# Nanobody design against a tail assembly chaperone

The target is a tail assembly chaperone: MSTITLDSIRAAAEAKYGSLDIELGTETVRLLNPLRLAKANRDALMAVQDRLNDKDDDADQAEMLTEALRLVAESKVKGDKLIKALDGDLALLAEVFESYVKGTQAGEASGSDA

Starting nanobody, numbered sequentially rather than by an antibody scheme: EVQLVESGGGVVQPGGSLRLSCAASGFNFRVATMYWYRQAAGIERELIASILLSGTASYVDSVKGRFTISRDNSENTMYLQMNSLRAEDTGLYYCAAFQLFNLFSPLSENEYWGQGTLVTVSS

All structures and outcomes here are computed predictions, untested by experiment.

Mutant 1. L53F/F104V changes binder Leu53, which rests on target Leu90 and Ala94, and binder Phe104, which lies against target Pro34, Arg42 and Met46. If the binder takes these replacements, its complex is predicted to form less readily, so the starting design remains the current lead. No reliable pose emerges, though valine may be too small for the surface that phenylalanine covers.

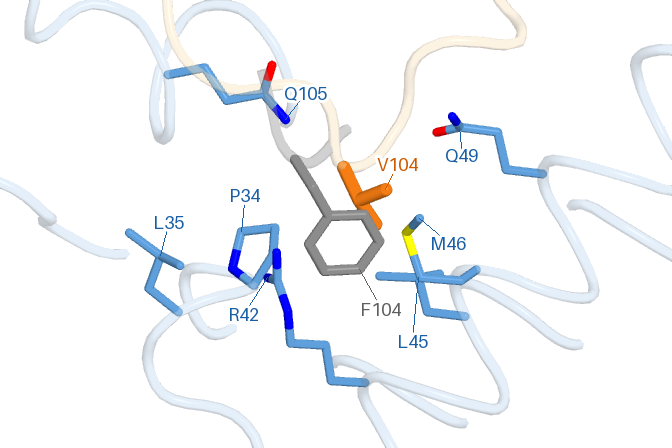
F104V near target Pro34, Arg42 and Met46, with the old side chain gray, the new one orange and target residues blue. Throughout, dashed lines are the polar contacts of just the one model drawn; some don't hold up in repeat predictions, and the text doesn't count them.

Mutant 2. T33A/F101L/L103V removes a hydroxyl bonded to target Glu98 and shrinks two CDR3 side chains that between them cover target Leu45, Leu52, Leu65, Phe97 and Val101. My read: probably a loss in predicted affinity. The binder cannot be placed with confidence, and either the missing hydroxyl or reduced hydrophobic bulk could be responsible.

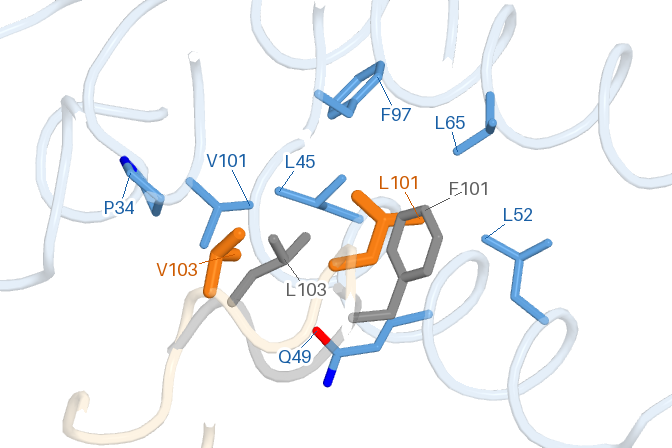
F101L/L103V among target Leu45, Leu52, Leu65 and Phe97.

Mutant 3. R30K/L53I/S105G alters an arginine bonded to the backbone of target Asp57, the leucine on target Leu90 and Ala94, and a serine grazing target Gln105. The variant is expected to bind on par with the current lead, which stays. Lysine and isoleucine preserve the old contacts, which may explain the tie, and the glycine backbone bonds to target Gln105.

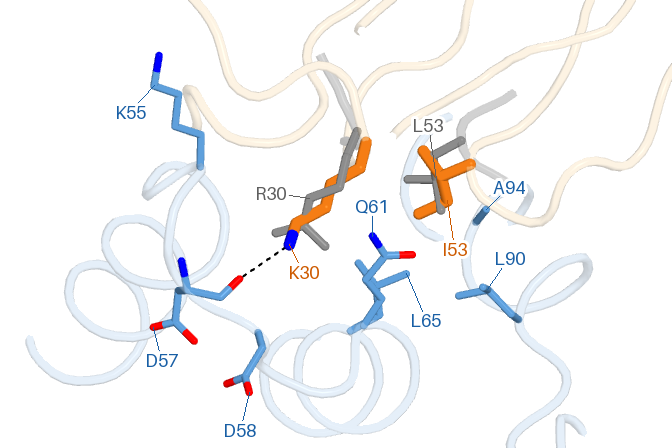
R30K/L53I beside target Asp57, Leu90 and Ala94.

Mutant 4. T33Y/L103M/F104M replaces the threonine at target Glu98, the leucine on target Leu45, Phe97 and Val101, and the ring on target Pro34 and Met46. Relative to the current lead, this weakens the modelled association. The pose is uncertain; tyrosine may crowd its site, or the flexible methionines may pack less snugly.

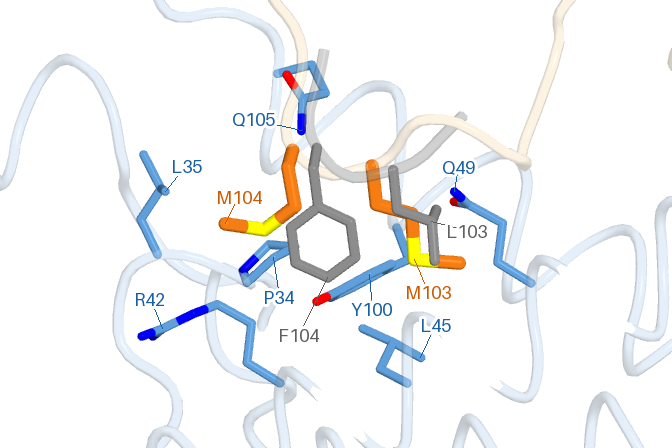
L103M/F104M near target Pro34, Arg42 and Leu45.

Mutant 5. S58N/S105A/L107F changes binder Ser58, which has no stable contact, Ser105, at the edge of target Gln105, and Leu107, which rests on target Gln105 and Ala106. Were the binder to take these on, predicted binding would improve, and this becomes the current lead. Binder Asn58 hydrogen-bonds to target Glu95, while the alanine makes no lasting contact and the phenylalanine lies on target Gln105. Asparagine's longer reach plausibly helps, though its share is not isolated.

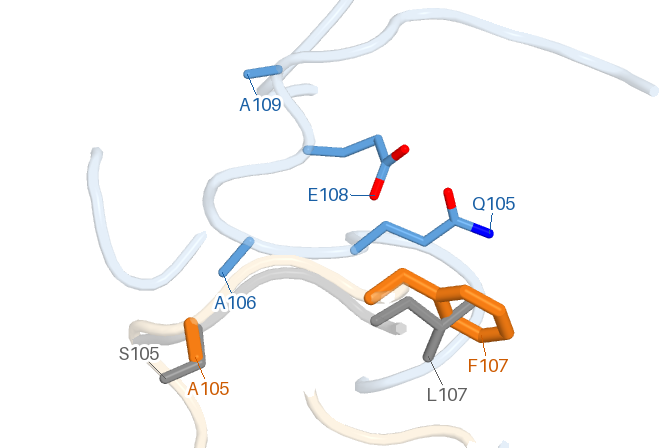
S105A/L107F beside target Gln105 and Ala106.

Mutant 6. N58S/F107L/E109D reverts the residues meeting target Glu95 and Gln105 and shortens binder Glu109, which has no regular partner. With these replacements, the complex is predicted to form far less readily. The bond to target Glu95 disappears, leucine still meets target Gln105, and aspartate stays unengaged. The lost bond may contribute, but the contacts hardly explain so large a drop.

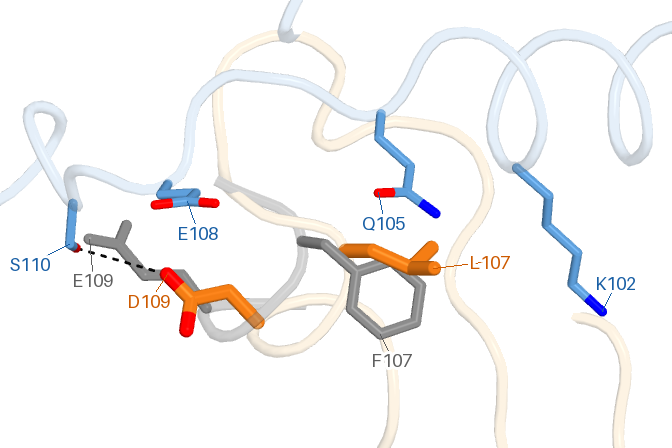
F107L/E109D near target Lys102, Gln105 and Glu108.

Mutant 7. L53F/S54L/L100I enlarges two CDR2 residues near target Leu90 and reshapes the CDR3 leucine on target Phe97, Glu98 and Val101. I read this as a probable loss in computed affinity. Phenylalanine reaches target Leu65 and the new leucine covers target Leu90 and Ala94, but isoleucine loses target Glu98. The added CDR2 bulk may fit poorly, or fail to offset that loss.

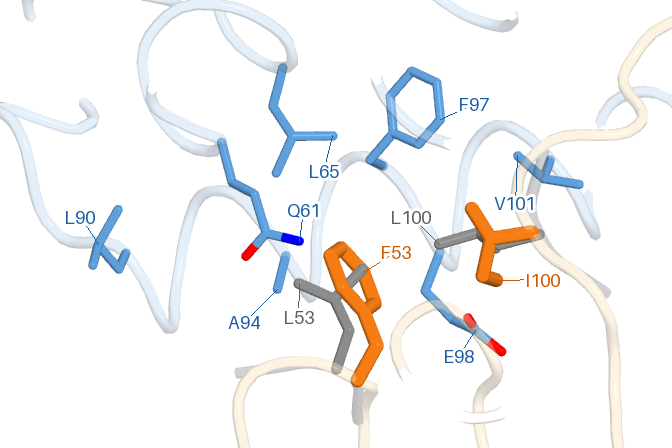
L53F/L100I among target Leu65, Phe97 and Glu98.

Mutant 8. S54E/F104Y changes the serine on target Leu90 and the ring against target Pro34, Arg42, Leu45 and Met46. This variant is expected to bind far more weakly than the current lead. No dependable pose results, but both replacements bring polar groups to largely hydrophobic surfaces, where shedding water could be costly.

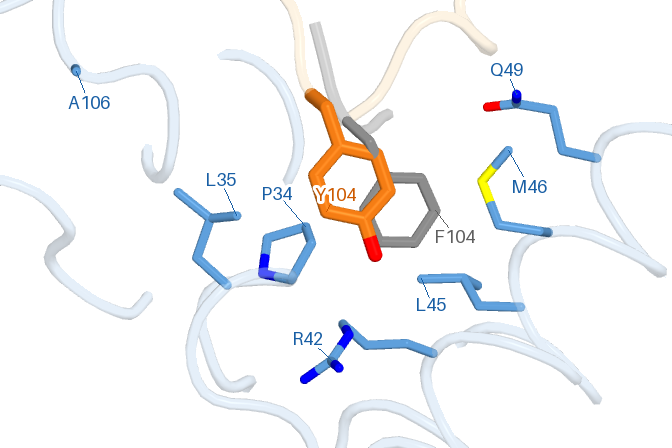
F104Y near target Pro34, Arg42, Leu45 and Met46.

Mutant 9. Y35R/L52I replaces binder Tyr35, hydrogen-bonded to target Glu98 and Lys102, and binder Leu52, on target Ala94 and Glu95. Compared with the current lead, the modelled association weakens. Arginine forms a salt bridge with target Glu98, but binder Thr33 loses its hold there, and isoleucine shifts to target Ala91. The new charge pair apparently does not repay the disturbance.

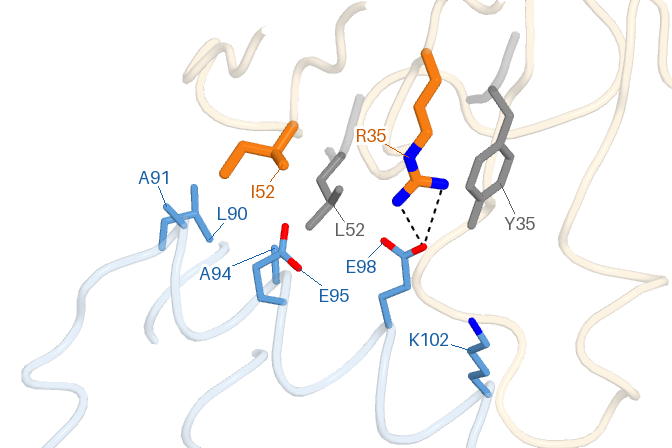
Y35R/L52I beside target Ala91, Glu95 and Glu98.

Mutant 10. V31F/Y35N changes a CDR1 valine that only brushes target Leu52, Asn53 and Gln61, and the tyrosine bonded to target Glu98 and Lys102. Were the binder to adopt both, predicted binding would improve greatly, making this the current lead. Binder Phe31 nestles against target Leu52, Ala59, Gln61 and Met64, and the backbones of binder Arg30 and Leu53 now bond to target Gln61. The asparagine has no stable contact, so the ring filling this site is the likelier cause, although the two arrive together.

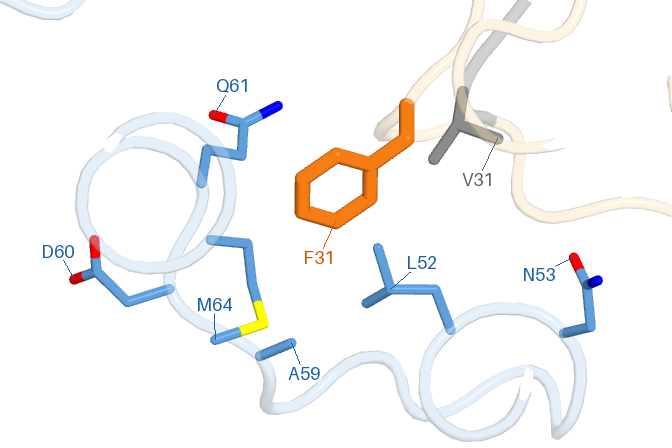
V31F among target Leu52, Ala59, Gln61 and Met64.

Mutant 11. L52I/S54T alters binder Leu52, on target Ala94, Glu95 and Glu98, and binder Ser54, on target Leu90. If both are made, the complex is predicted to form far less readily. Threonine keeps its contact, but isoleucine only skims the helix, and binder Leu53 loses its backbone bond to target Gln61. Branching close to the backbone may unseat CDR2.

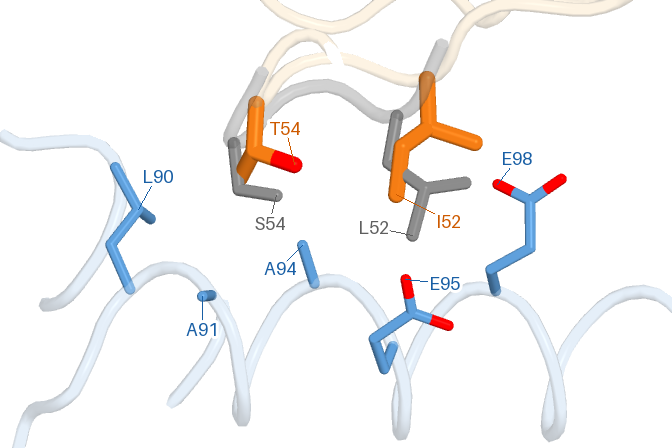
L52I/S54T beside target Leu90, Ala94 and Glu95.

Mutant 12. R30T/F31Y replaces the arginine bonded to the backbones of target Asp57 and Ala59, and the ring on target Leu52 and Met64. My read: probably a large loss in predicted affinity. The binder's placement is unresolved; threonine is likely too short to reach the target loop, and tyrosine's hydroxyl may fit badly.

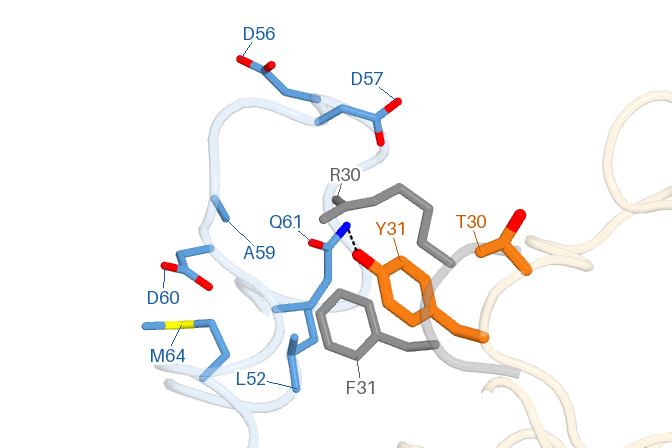
R30T/F31Y near target Asp57, Ala59 and Met64.

Mutant 13. G26E/F31Y changes binder Gly26, which has no persistent contact, and the same ring on target Leu52, Ala59, Gln61 and Met64. The variant is expected to show far weaker binding than the current lead. Glutamate merely grazes target Lys55, while tyrosine loses target Ala59 and Met64. With binder Arg30 intact, this adds to the suspicion that the hydroxyl is unwelcome, though glutamate may contribute.

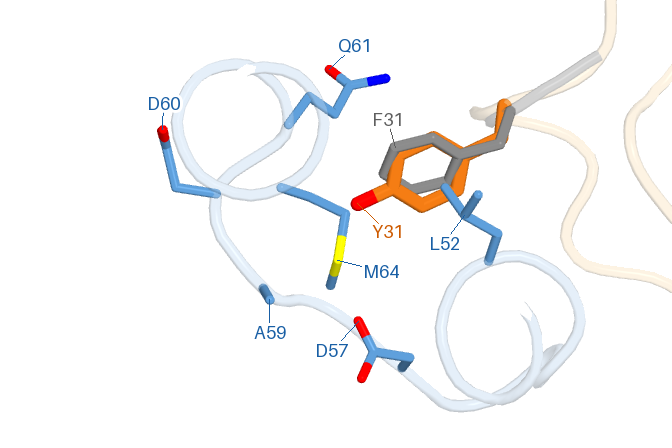
F31Y among target Leu52, Ala59, Gln61 and Met64.

Mutant 14. F31V/F107L reverts that CDR1 ring and binder Phe107, now only lightly touching target Gln105. Relative to the current lead, this weakens the computed association. Leucine regains target Gln105 and Ala106, but valine scarcely reaches its site, and both backbone bonds to target Gln61 vanish. Because binder Asn35 remains, this supports a role for the Phe31 ring in seating CDR1 and CDR2.

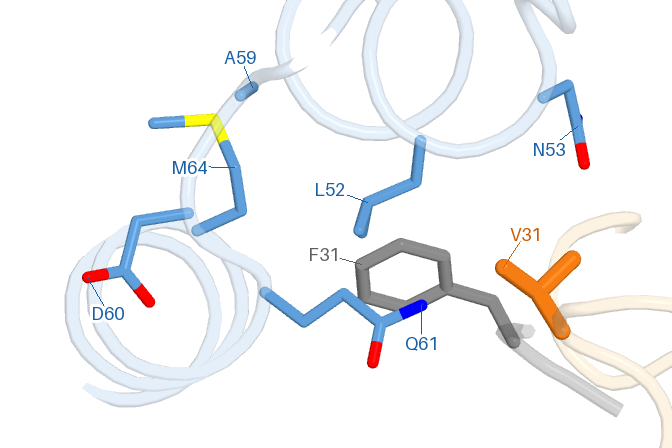
F31V near target Leu52, Asn53 and Gln61.

Mutant 15. L53Q/Q99Y changes binder Leu53, now against target Gln61, Leu65, Leu90 and Ala94, and binder Gln99, which brushes target Asn53. Were the binder to take these on, the predicted result would be a large loss of binding. No trustworthy pose is found. A polar amide probably suits the leucine-rich patch poorly, though the bulky tyrosine could also interfere.

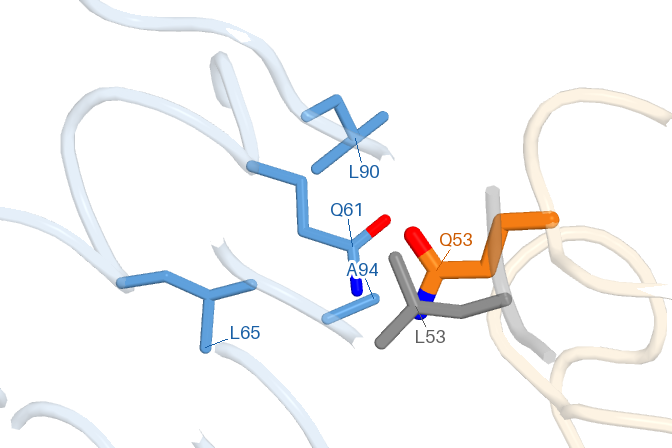
L53Q among target Gln61, Leu65, Leu90 and Ala94.

Mutant 16. F31V/Q99D removes the ring from target Leu52 and Met64 and replaces the glutamine near target Asn53. If the binder undergoes both, its complex is expected to form far less readily. Valine again makes only glancing contact, and aspartate finds no steady partner. The drop is steeper than in mutant 14, hinting that the acid carries its own cost, which its contacts do not explain.

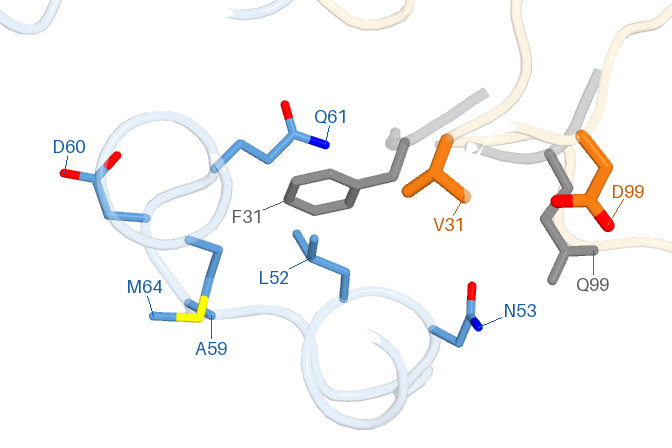
F31V/Q99D near target Leu52, Asn53 and Met64.

Mutant 17. L100I/F101Y alters the leucine on target Phe97, Glu98 and Val101, and the ring surrounded by target Val48, Gln49, Leu52, Leu65, Ala68 and Phe97. My read: probably a large loss in modelled affinity. There is no convincing pose to inspect. Burying a hydroxyl in that nonpolar pocket may be costly, and isoleucine, also present in mutant 7, may be the wrong shape.

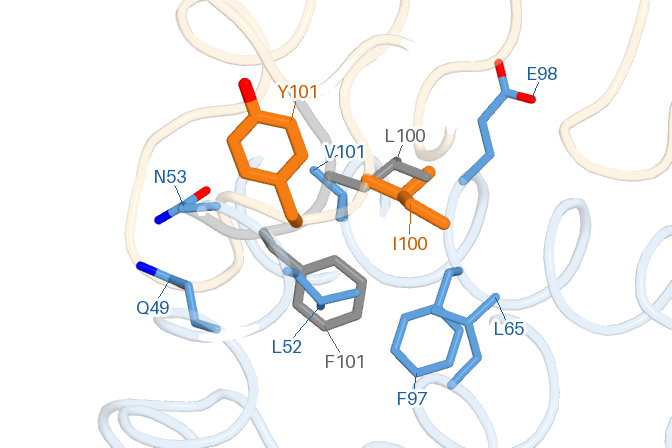
L100I/F101Y among target Leu52, Leu65 and Phe97.

Mutant 18. N28G/F98V replaces an asparagine bonded to the backbone of target Leu52 and a ring on target Val101 and Lys102. This variant is predicted to bind far more weakly than the current lead. Glycine loses the bond and valine makes no lasting contact, so both seem too small for their sites.

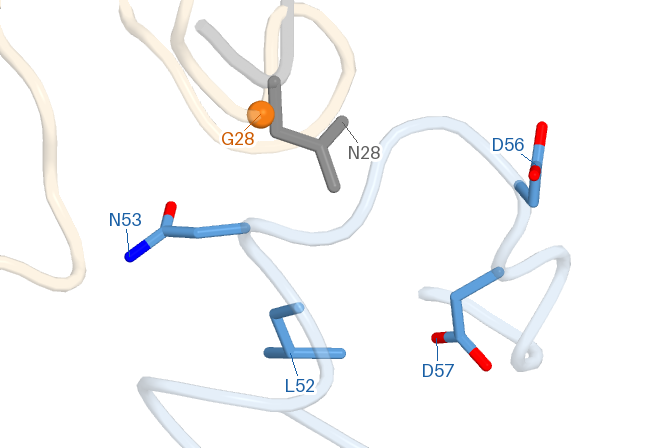
N28G beside target Leu52 and Asn53.

The best design overall is mutant 10, carrying V31F/Y35N/S58N/S105A/L107F. It has a confidently modelled interface and is predicted to bind far better than the start.

Final sequence: EVQLVESGGGVVQPGGSLRLSCAASGFNFRFATMNWYRQAAGIERELIASILLSGTANYVDSVKGRFTISRDNSENTMYLQMNSLRAEDTGLYYCAAFQLFNLFAPFSENEYWGQGTLVTVSS

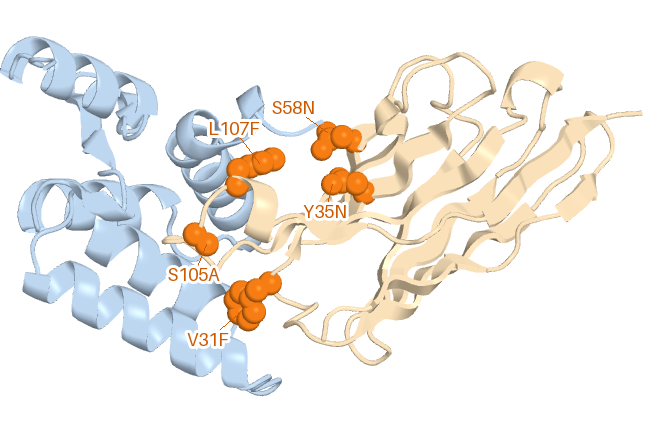
The final complex, with the target pale blue, the binder pale orange and side chains that differ from the start as orange spheres.

The predictions favor a binder that lays large hydrophobic CDR3 side chains across the target's helices. Binder Phe101 fills the pocket around target Leu52, Leu65 and Phe97, and binder Phe104 covers target Pro34, Leu45 and Met46. Binder Phe98, Leu100 and Leu103 gather around target Val101. CDR1 does best with phenylalanine at position 31, reaching target Ala59 and Met64, and CDR2 with leucine at 52, an aliphatic residue at 53 and serine at 54.

The favored polar contacts run from binder Asn28 and Arg30 to the target backbone, and from binder Thr33 to target Glu98; lysine appears tolerated at 30 in the starting design. Binder Asn58 and Phe107 arrive with a predicted gain, but neither is prominent in the final interface. Since every mutant combines replacements, the cautions are inferences: the predictions disfavor tyrosine at binder positions 31, 101 and 104, smaller hydrophobic anchors, isoleucine at 52 or 100, and glutamine at 53 or glutamate at 54, facing target Leu90.